Biochemist: The target is an unannotated protein from Agrococcus sp. SL85, possibly just one domain of it, and the binder is a nanobody.

Target: MDALINAAPESVVAKPIGTLPALTQDLSLVVSLDVPALELMNTVREGCGELLEDISLTDDYRGSNIAENSKSLTFALRFRAMDRTLTQVEASEARDKAVALASKRFKAEIRA

Starting nanobody: QVQLVESGGGLVQAGGTLKLSCAASGSTFNIYIMAWYRQAPGKQRELVASIFISGVINYADSVKGRFTISKDNAENTLYLRMNSLKPEDTAVYYCKAIQEVRGAFDVYWGQGTQVTVSS

Backbone model:
């Protein structure tokens, strides 16, 4: 009995979700003051798709360096795949789709 | 869907100027972002400059003040004027478009054009 237990393969050291390297990118979007931050965040999440592991709002800027009646919202994006290490191009393509969707829905623009 | 063809690459001396073109053909509606990327040997492809449907432009820090992106909407052509070229600018330059087709956004790439800057 004990020999069978000791002979069992160590099948459990499969890499857990989150052990492959993540890629992080910031995304700043300018939108009208009327756009709720949660709706924009959900749109960014939707556009990024399955590669997006986490999104958080890190800044809400309403200063004089942007258009009147506008705000700049900055999101931290963390990308990870379950089966491979992502390239910067793959992460940027996902982010670009999110920017395009936000532009369509809210006339959002990337802040330079 | 859109097709993209780059041209204007070549060999140039350091300090020189080149102008790249990217002709967009096929279905050119609903293009939200166009961009220039480049890939040097042994490196990952990197953003050089982008232009949004609104006209907003972004540049990589390494090219600010030297490169100018522009778009001719009548000709459906994206341009990159590259001034003060350095050997570090040697790369294949790619045109990219983000286009909505049948409700989905997808990425489209050109075949690339080689730029070689000799010292």
């Amino acid at each position: 009995m004990d020999a069978l237990i000791n002979a069992a393969p160590e099948s459990v050291v499969a890499k857990p979700i989150g052990t492959l390297p993540a890629l992080t990118q910031d995304l700043s979007l300018v939108v009208s003051l009327d756009v709720p931050a949660l709706e924009l965040m959900n749109t960014v999440r939707e556009g990024c798709g399955e590669l997006l592991e986490d999104i958080s709002l890190t800044d809400d800027y309403r200063g004089s360096n942007i258009a009147e009646n506008s705000k700049s919202l900055t999101f931290a994006l963390r990308f990870r795949a379950m089966d491979r290490t992502l390239t910067q191009v793959e992460a940027s393509e996902a982010r670009d789709k999110a920017v395009a969707l936000a532009s369509k829905r809210f006339k959002a623009e990337i802040r330079a | 869907q859109v097709q993209l063809v780059e041209s204007g690459g070549g060999l140039v001396q350091a300090g020189g100027t080149l102008k790249l073109s990217c002709a967009a053909s096929g279905s050119t509606f609903n293009i939200y972002i166009m961009a220039w990327y480049r890939q040097a040997p042994g490196k990952q492809r990197e953003l050089v400059a982008s232009i949004f449907i609104s006209g907003v432009i972004n540049y990589a820090d390494s090219v600010k003040g030297r490169f100018t992106i522009s778009k001719d909407n009548a000709e459906n052509t994206l341009y990159l004027r590259m001034n003060s070229l350095k050997p570090e600018d040697t790369a294949v330059y790619y045109c990219k478009a983000i286009q909505e087709v049948r409700g989905a956004f997808d990425v489209y790439w050109g075949q690339g054009t080689q730029v070689t800057v000799s010292s």

Where is the site?

Structural biologist: On a helical stretch of the target from Q88 to K104, plus nearby loop residues including E109, I110 and A112. Numbering is sequential along each chain, with no antibody scheme. All structures and binding changes here are computed predictions, not observations.

Biochemist: The first step is F105K in the nanobody's CDR3. What does the phenylalanine touch?

Structural biologist: It rests on the target's A100, L101 and K104. The replacement is predicted to bind far worse, and no reliable pose emerges. A charged lysine probably suits this largely nonpolar patch poorly, especially beside the target's own lysine.

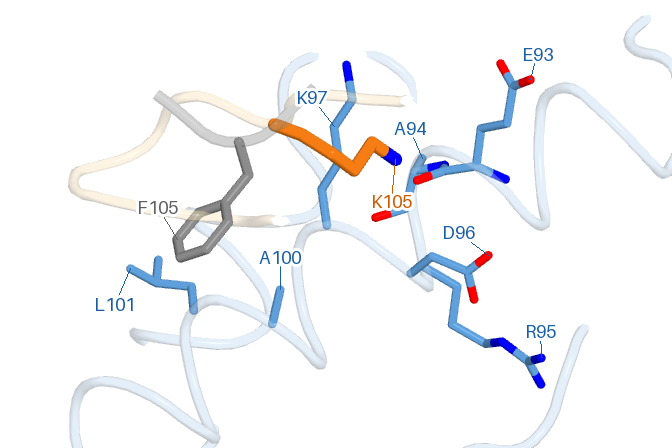
F105K overlaid on the earlier pose near target K97, A100 and L101, with the old side chain gray, the new one orange and target residues blue. Each close-up shows one of several predicted models, with close polar atoms joined by dashes; some don't hold up in repeat predictions, and the text doesn't count them.

Biochemist: What about F52D/F105L?

Structural biologist: F52, in CDR2, lies against the target's V99 and I110, while F105 covers the patch just described. The modelled interaction gets much weaker, without a dependable pose. Both rings leave hydrophobic surfaces at once, so either loss could be responsible.

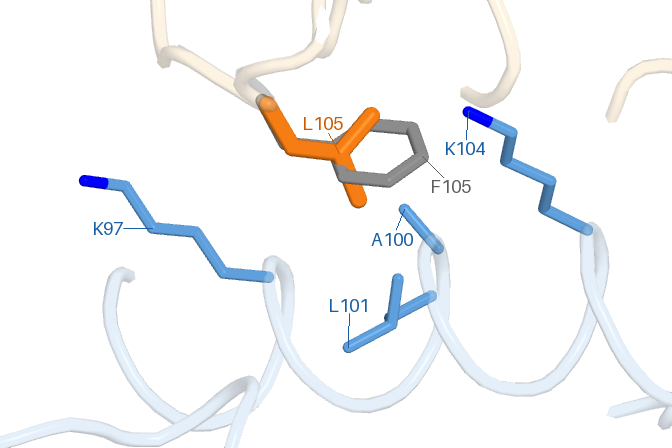
F105L beside target K97, A100, L101 and K104.

Biochemist: And Y32A/K96Y?

Structural biologist: Y32, in CDR1, touches the target's A100 and K104, and K96, in CDR3, forms a salt bridge with the target's D96. The pair is expected to help, and becomes the best design so far. A32 only grazes A100, while Y96 both hydrogen-bonds to D96 and leans against it. The binder's I33 shifts from V99 to D96, and its S54 loses a hydrogen bond to target E109. Tyrosine may win by combining polar and surface contact, but the replacements share the credit.

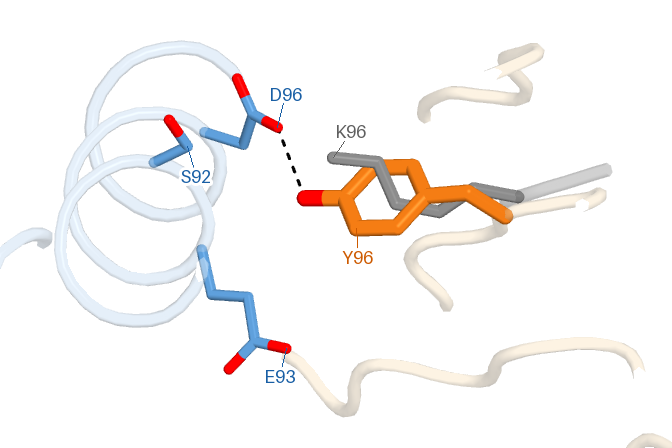
K96Y beside target S92, E93 and D96.

Biochemist: With those carried forward, what does E100R do?

Structural biologist: The binder's E100, in CDR3, has a salt bridge to the target's K104. Reversing its charge is expected to hurt badly, and the model cannot place the nanobody with confidence. Attraction to the lysine presumably turns into repulsion.

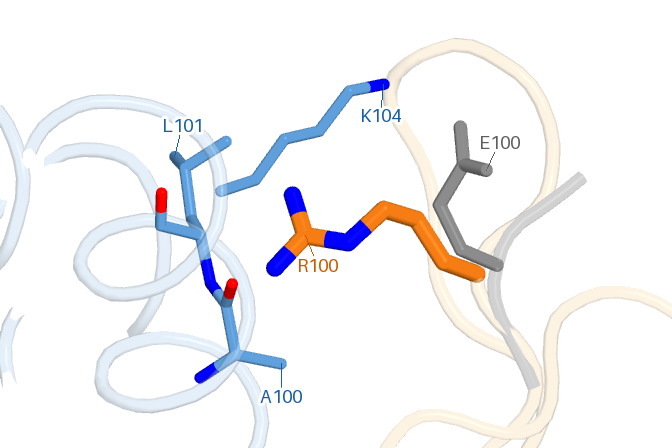
E100R overlaid on the earlier pose near target A100, L101 and K104.

Biochemist: Next is I33E, in CDR1.

Structural biologist: The isoleucine sits against the target's D96. With glutamate, predicted binding is far worse and the pose uncertain. Crowding one carboxylate against another is the likely problem.

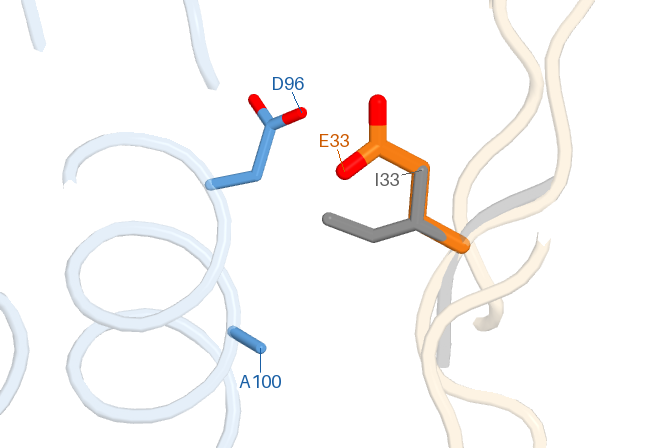
I33E overlaid on the earlier pose near target D96 and A100.

Biochemist: How about V56I?

Structural biologist: This CDR2 valine touches the target's E109. The modelled interaction is essentially unchanged, so valine stays. Isoleucine meets the same residue, and its extra carbon apparently adds little.

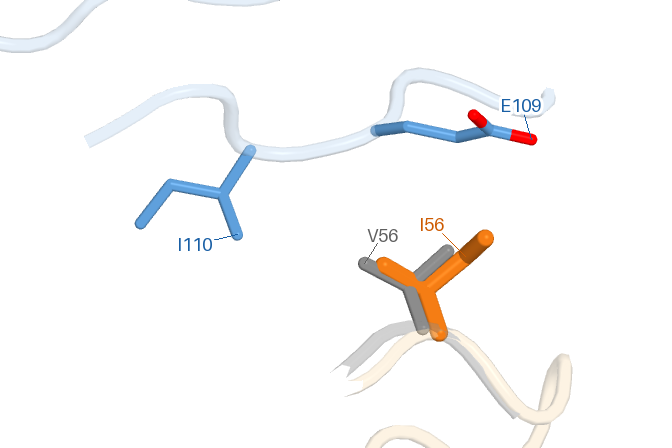
V56I beside target E109 and I110.

Biochemist: Then I98N/F105Y, both in CDR3?

Structural biologist: Here I98 lies along the target's D96 and K97, and F105 contacts K97, A100 and L101. This variant is predicted to bind much worse, with no trustworthy pose. Both replacements add polar groups where nonpolar side chains fitted, which may make burial costly, but their effects cannot be separated.

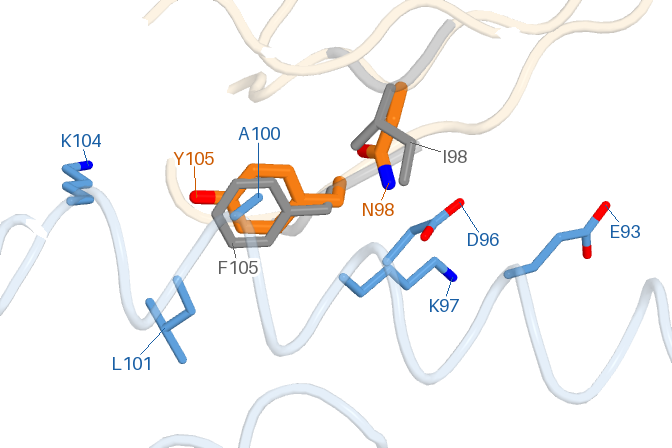
I98N/F105Y among target D96, K97, A100, L101 and K104.

Biochemist: What happens with I33M?

Structural biologist: Again the isoleucine starts against the target's D96. The modelled interaction gets stronger, giving a new best design so far. Methionine keeps that contact. The binder's framework Y37 picks up target S92, and its N58 reaches I110 as F52 lets go of it. A flexible, uncharged side chain may let the interface settle differently, though the contacts offer no clear explanation.

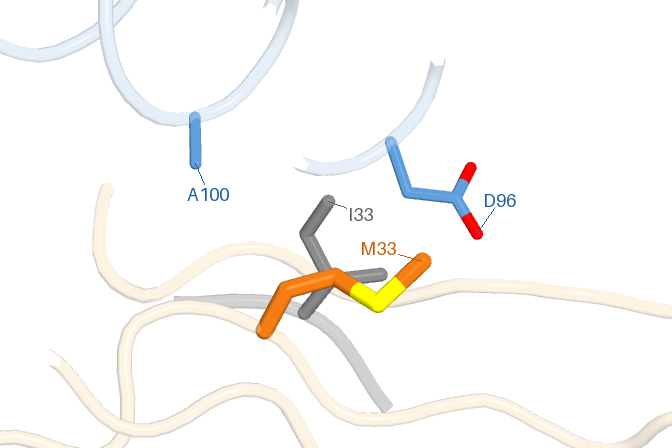
I33M beside target D96 and A100.

Biochemist: From there, N58Y/V107H?

Structural biologist: N58, in CDR2, touches the target's I110, and V107, in CDR3, touches its E93. Together they are expected to hurt severely, and the docking becomes unreliable. Each puts a ring in place of a smaller side chain, so crowding at either position is plausible.

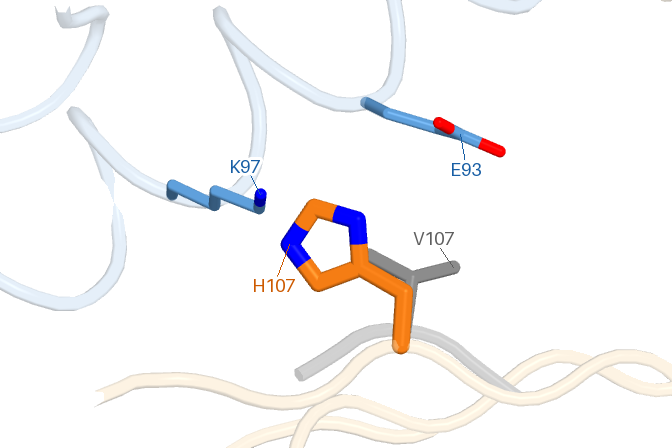
V107H overlaid on the earlier pose near target E93 and K97.

Biochemist: What of M33I/S54G?

Structural biologist: M33 rests on the target's D96, and S54, in CDR2, just brushes its S103. The combination is predicted to bind better and is carried forward. I33 still meets D96, and G54 has no lasting target contact. The binder's F52 and V56 now both reach I110, while Y37 trades S92 and a hydrogen bond to D96 for V89.

Since this differs from the earlier Y32A/K96Y design only by S54G, the glycine appears responsible for the gain over that design. Its backbone freedom may help CDR2 settle against I110.

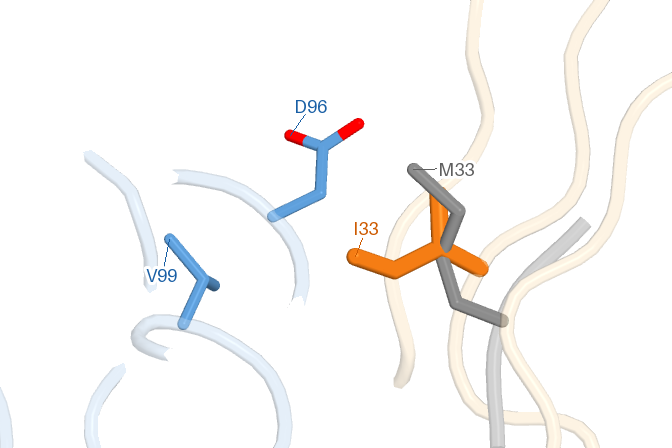
M33I beside target D96 and V99.

Biochemist: Now F52K/V56M, in that same loop.

Structural biologist: F52 covers the target's V99 and I110, and V56 also touches I110. The modelled interaction weakens sharply. K52 hydrogen-bonds to the target's S103 and the backbone of A108, while M56 moves to E109. The binder's D106 also loses a salt bridge to target K97. The new hydrogen bonds seem a poor exchange for hydrophobic contact, though neither replacement is isolated.

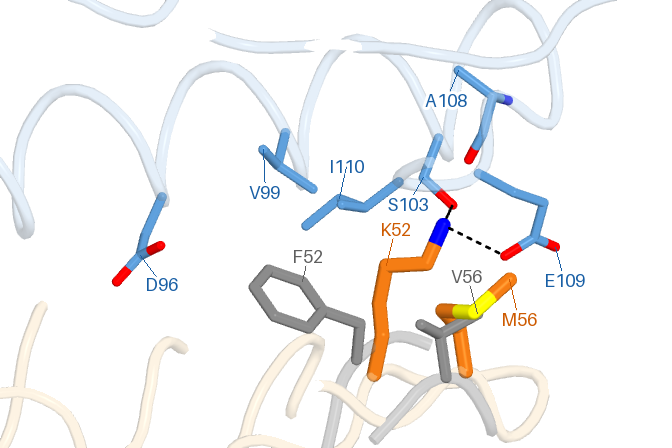
F52K/V56M among target V99, S103, A108, E109 and I110.

Biochemist: And I53V/Y96W?

Structural biologist: I53, in CDR2, scarcely reaches the target's S103, while Y96 has its hydrogen bond and ring contact with target D96. A much worse binder is predicted. V53 remains marginal, and W96 still touches D96 but hydrogen-bonds to E93 instead. In CDR3, F105 loses target K104 and D106 loses K97. The larger ring may shift the loop, although I53V could contribute.

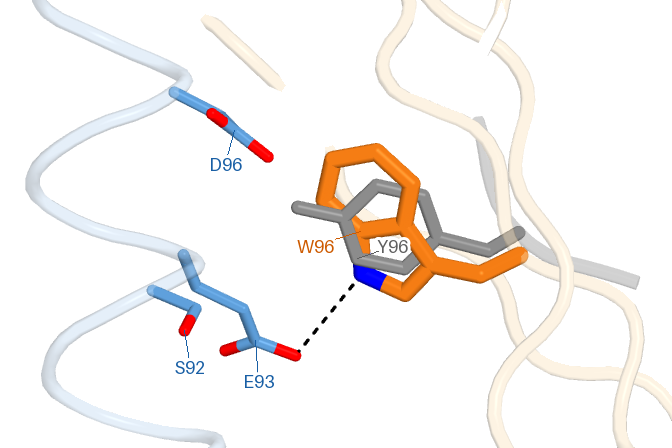
Y96W beside target S92, E93 and D96.

Biochemist: What does F29S/Y96K give?

Structural biologist: F29, in CDR1, has no stable contact with the target, and Y96 holds the target's D96. The pair is expected to hurt greatly, leaving no convincing pose. Lysine was accommodated in the starting design, so it may fit less well alongside A32 and G54, or F29 may support its own loop.

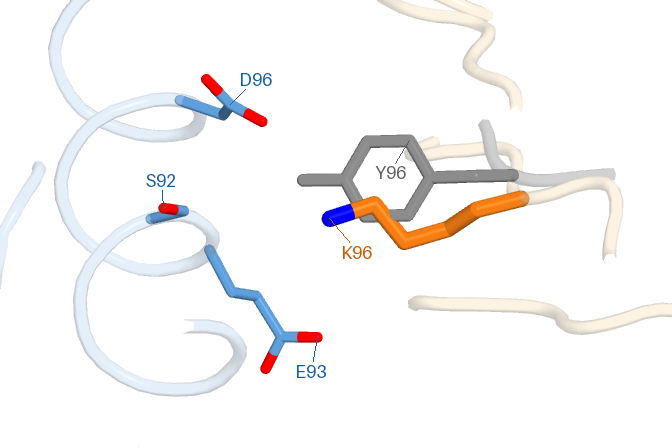
Y96K beside target S92, E93 and D96.

Biochemist: And the combination Y96K/D106Y?

Structural biologist: Y96 is hydrogen-bonded to the target's D96, and D106 pairs with its K97. Predicted binding is far worse, with the placement again unresolved. Giving up neighbouring polar anchors on the helix is a plausible cause, but their shares are unknown.

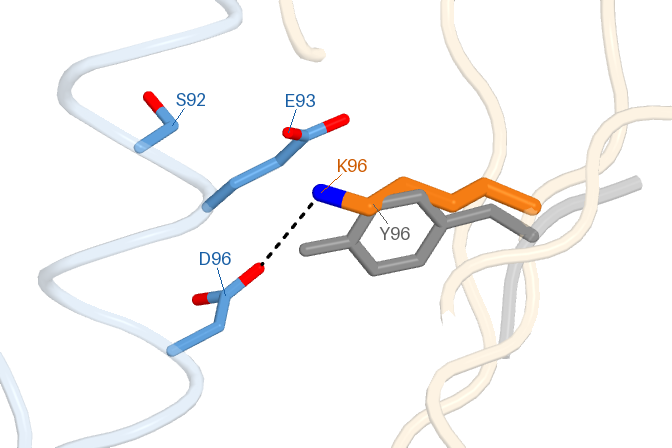
Y96K near target S92, E93 and D96.

Biochemist: How does Y96R/F105V fare?

Structural biologist: Y96 starts on the target's D96, and F105 spans K97, A100, L101 and K104. The modelled interaction gets much weaker. R96 does form a salt bridge with D96, but V105 reaches only K97, and D106 loses its own bridge. Valine looks too small for the patch, and the new charge pair apparently cannot compensate.

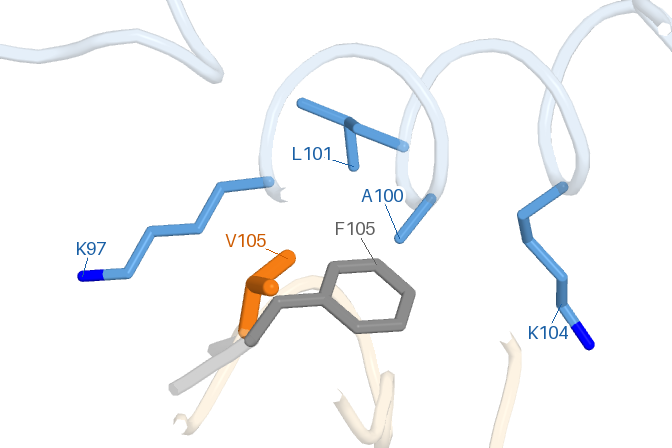
Y96R/F105V's valine beside target K97, A100, L101 and K104.

Biochemist: What about N58D/Y96F?

Structural biologist: N58 is now only in light contact with the target's A112, while Y96 keeps its hydrogen bond to D96. This variant is predicted to bind far worse. D58 sits more closely against A112, and F96, lacking the hydroxyl, leaves D96 for E93. F105 again loses K104, and D106 loses K97. The hydroxyl may hold CDR3 in register, but the added charge at 58 could matter too.

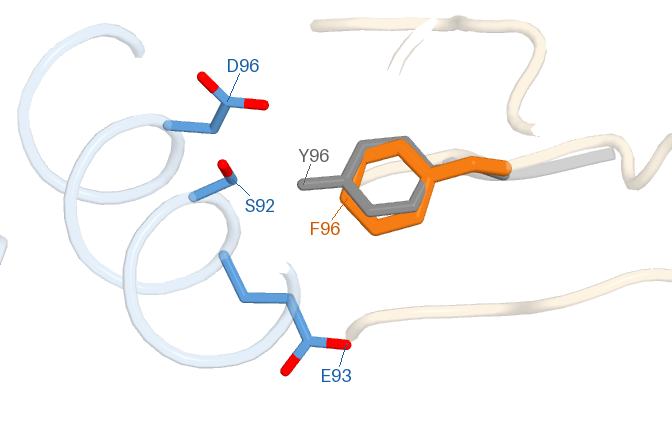
Y96F beside target S92, E93 and D96.

Biochemist: Which design comes out best overall?

Structural biologist: The one carrying Y32A/S54G/K96Y. It is predicted to bind far better than the start, with a confidently modelled interface.

Final nanobody: QVQLVESGGGLVQAGGTLKLSCAASGSTFNIAIMAWYRQAPGKQRELVASIFIGGVINYADSVKGRFTISKDNAENTLYLRMNSLKPEDTAVYYCYAIQEVRGAFDVYWGQGTQVTVSS

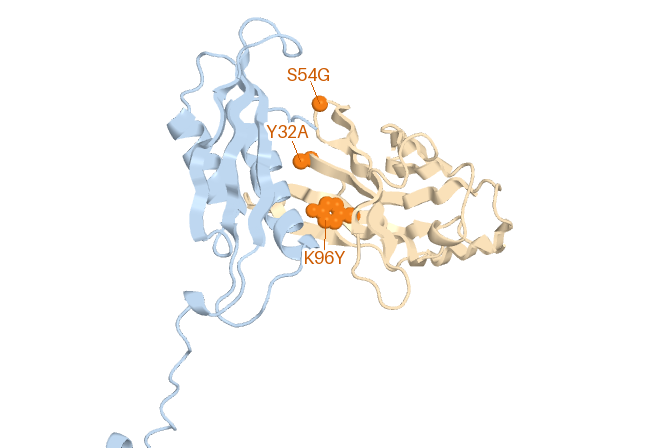
The whole final complex, with the target pale blue, the binder pale orange and side chains that differ from the start as orange spheres.

Biochemist: So what does this target want from a binder?

Structural biologist: Along the helix, the predictions favor tyrosine at binder position 96 to engage the target's D96, flanked by nonpolar side chains at 33 and 98. They favor phenylalanine at 105 over A100 and L101, with acidic residues at 100 and 106 facing the target's K104 and K97. V107 and framework W109 meet target E93, and framework residues cover V89. In CDR2, they favor phenylalanine at 52 against V99 and I110, valine or isoleucine at 56, and glycine at 54. Alanine suffices at 32 alongside Y96.

The clearest things to avoid are a positive charge at binder position 100 or 105 and a negative one at 33. Replacing F52 or Y96 also looks unfavorable, though that evidence comes only from paired replacements. In these models, a new hydrogen bond or salt bridge does not rescue a design that gives up its well-placed aromatic rings.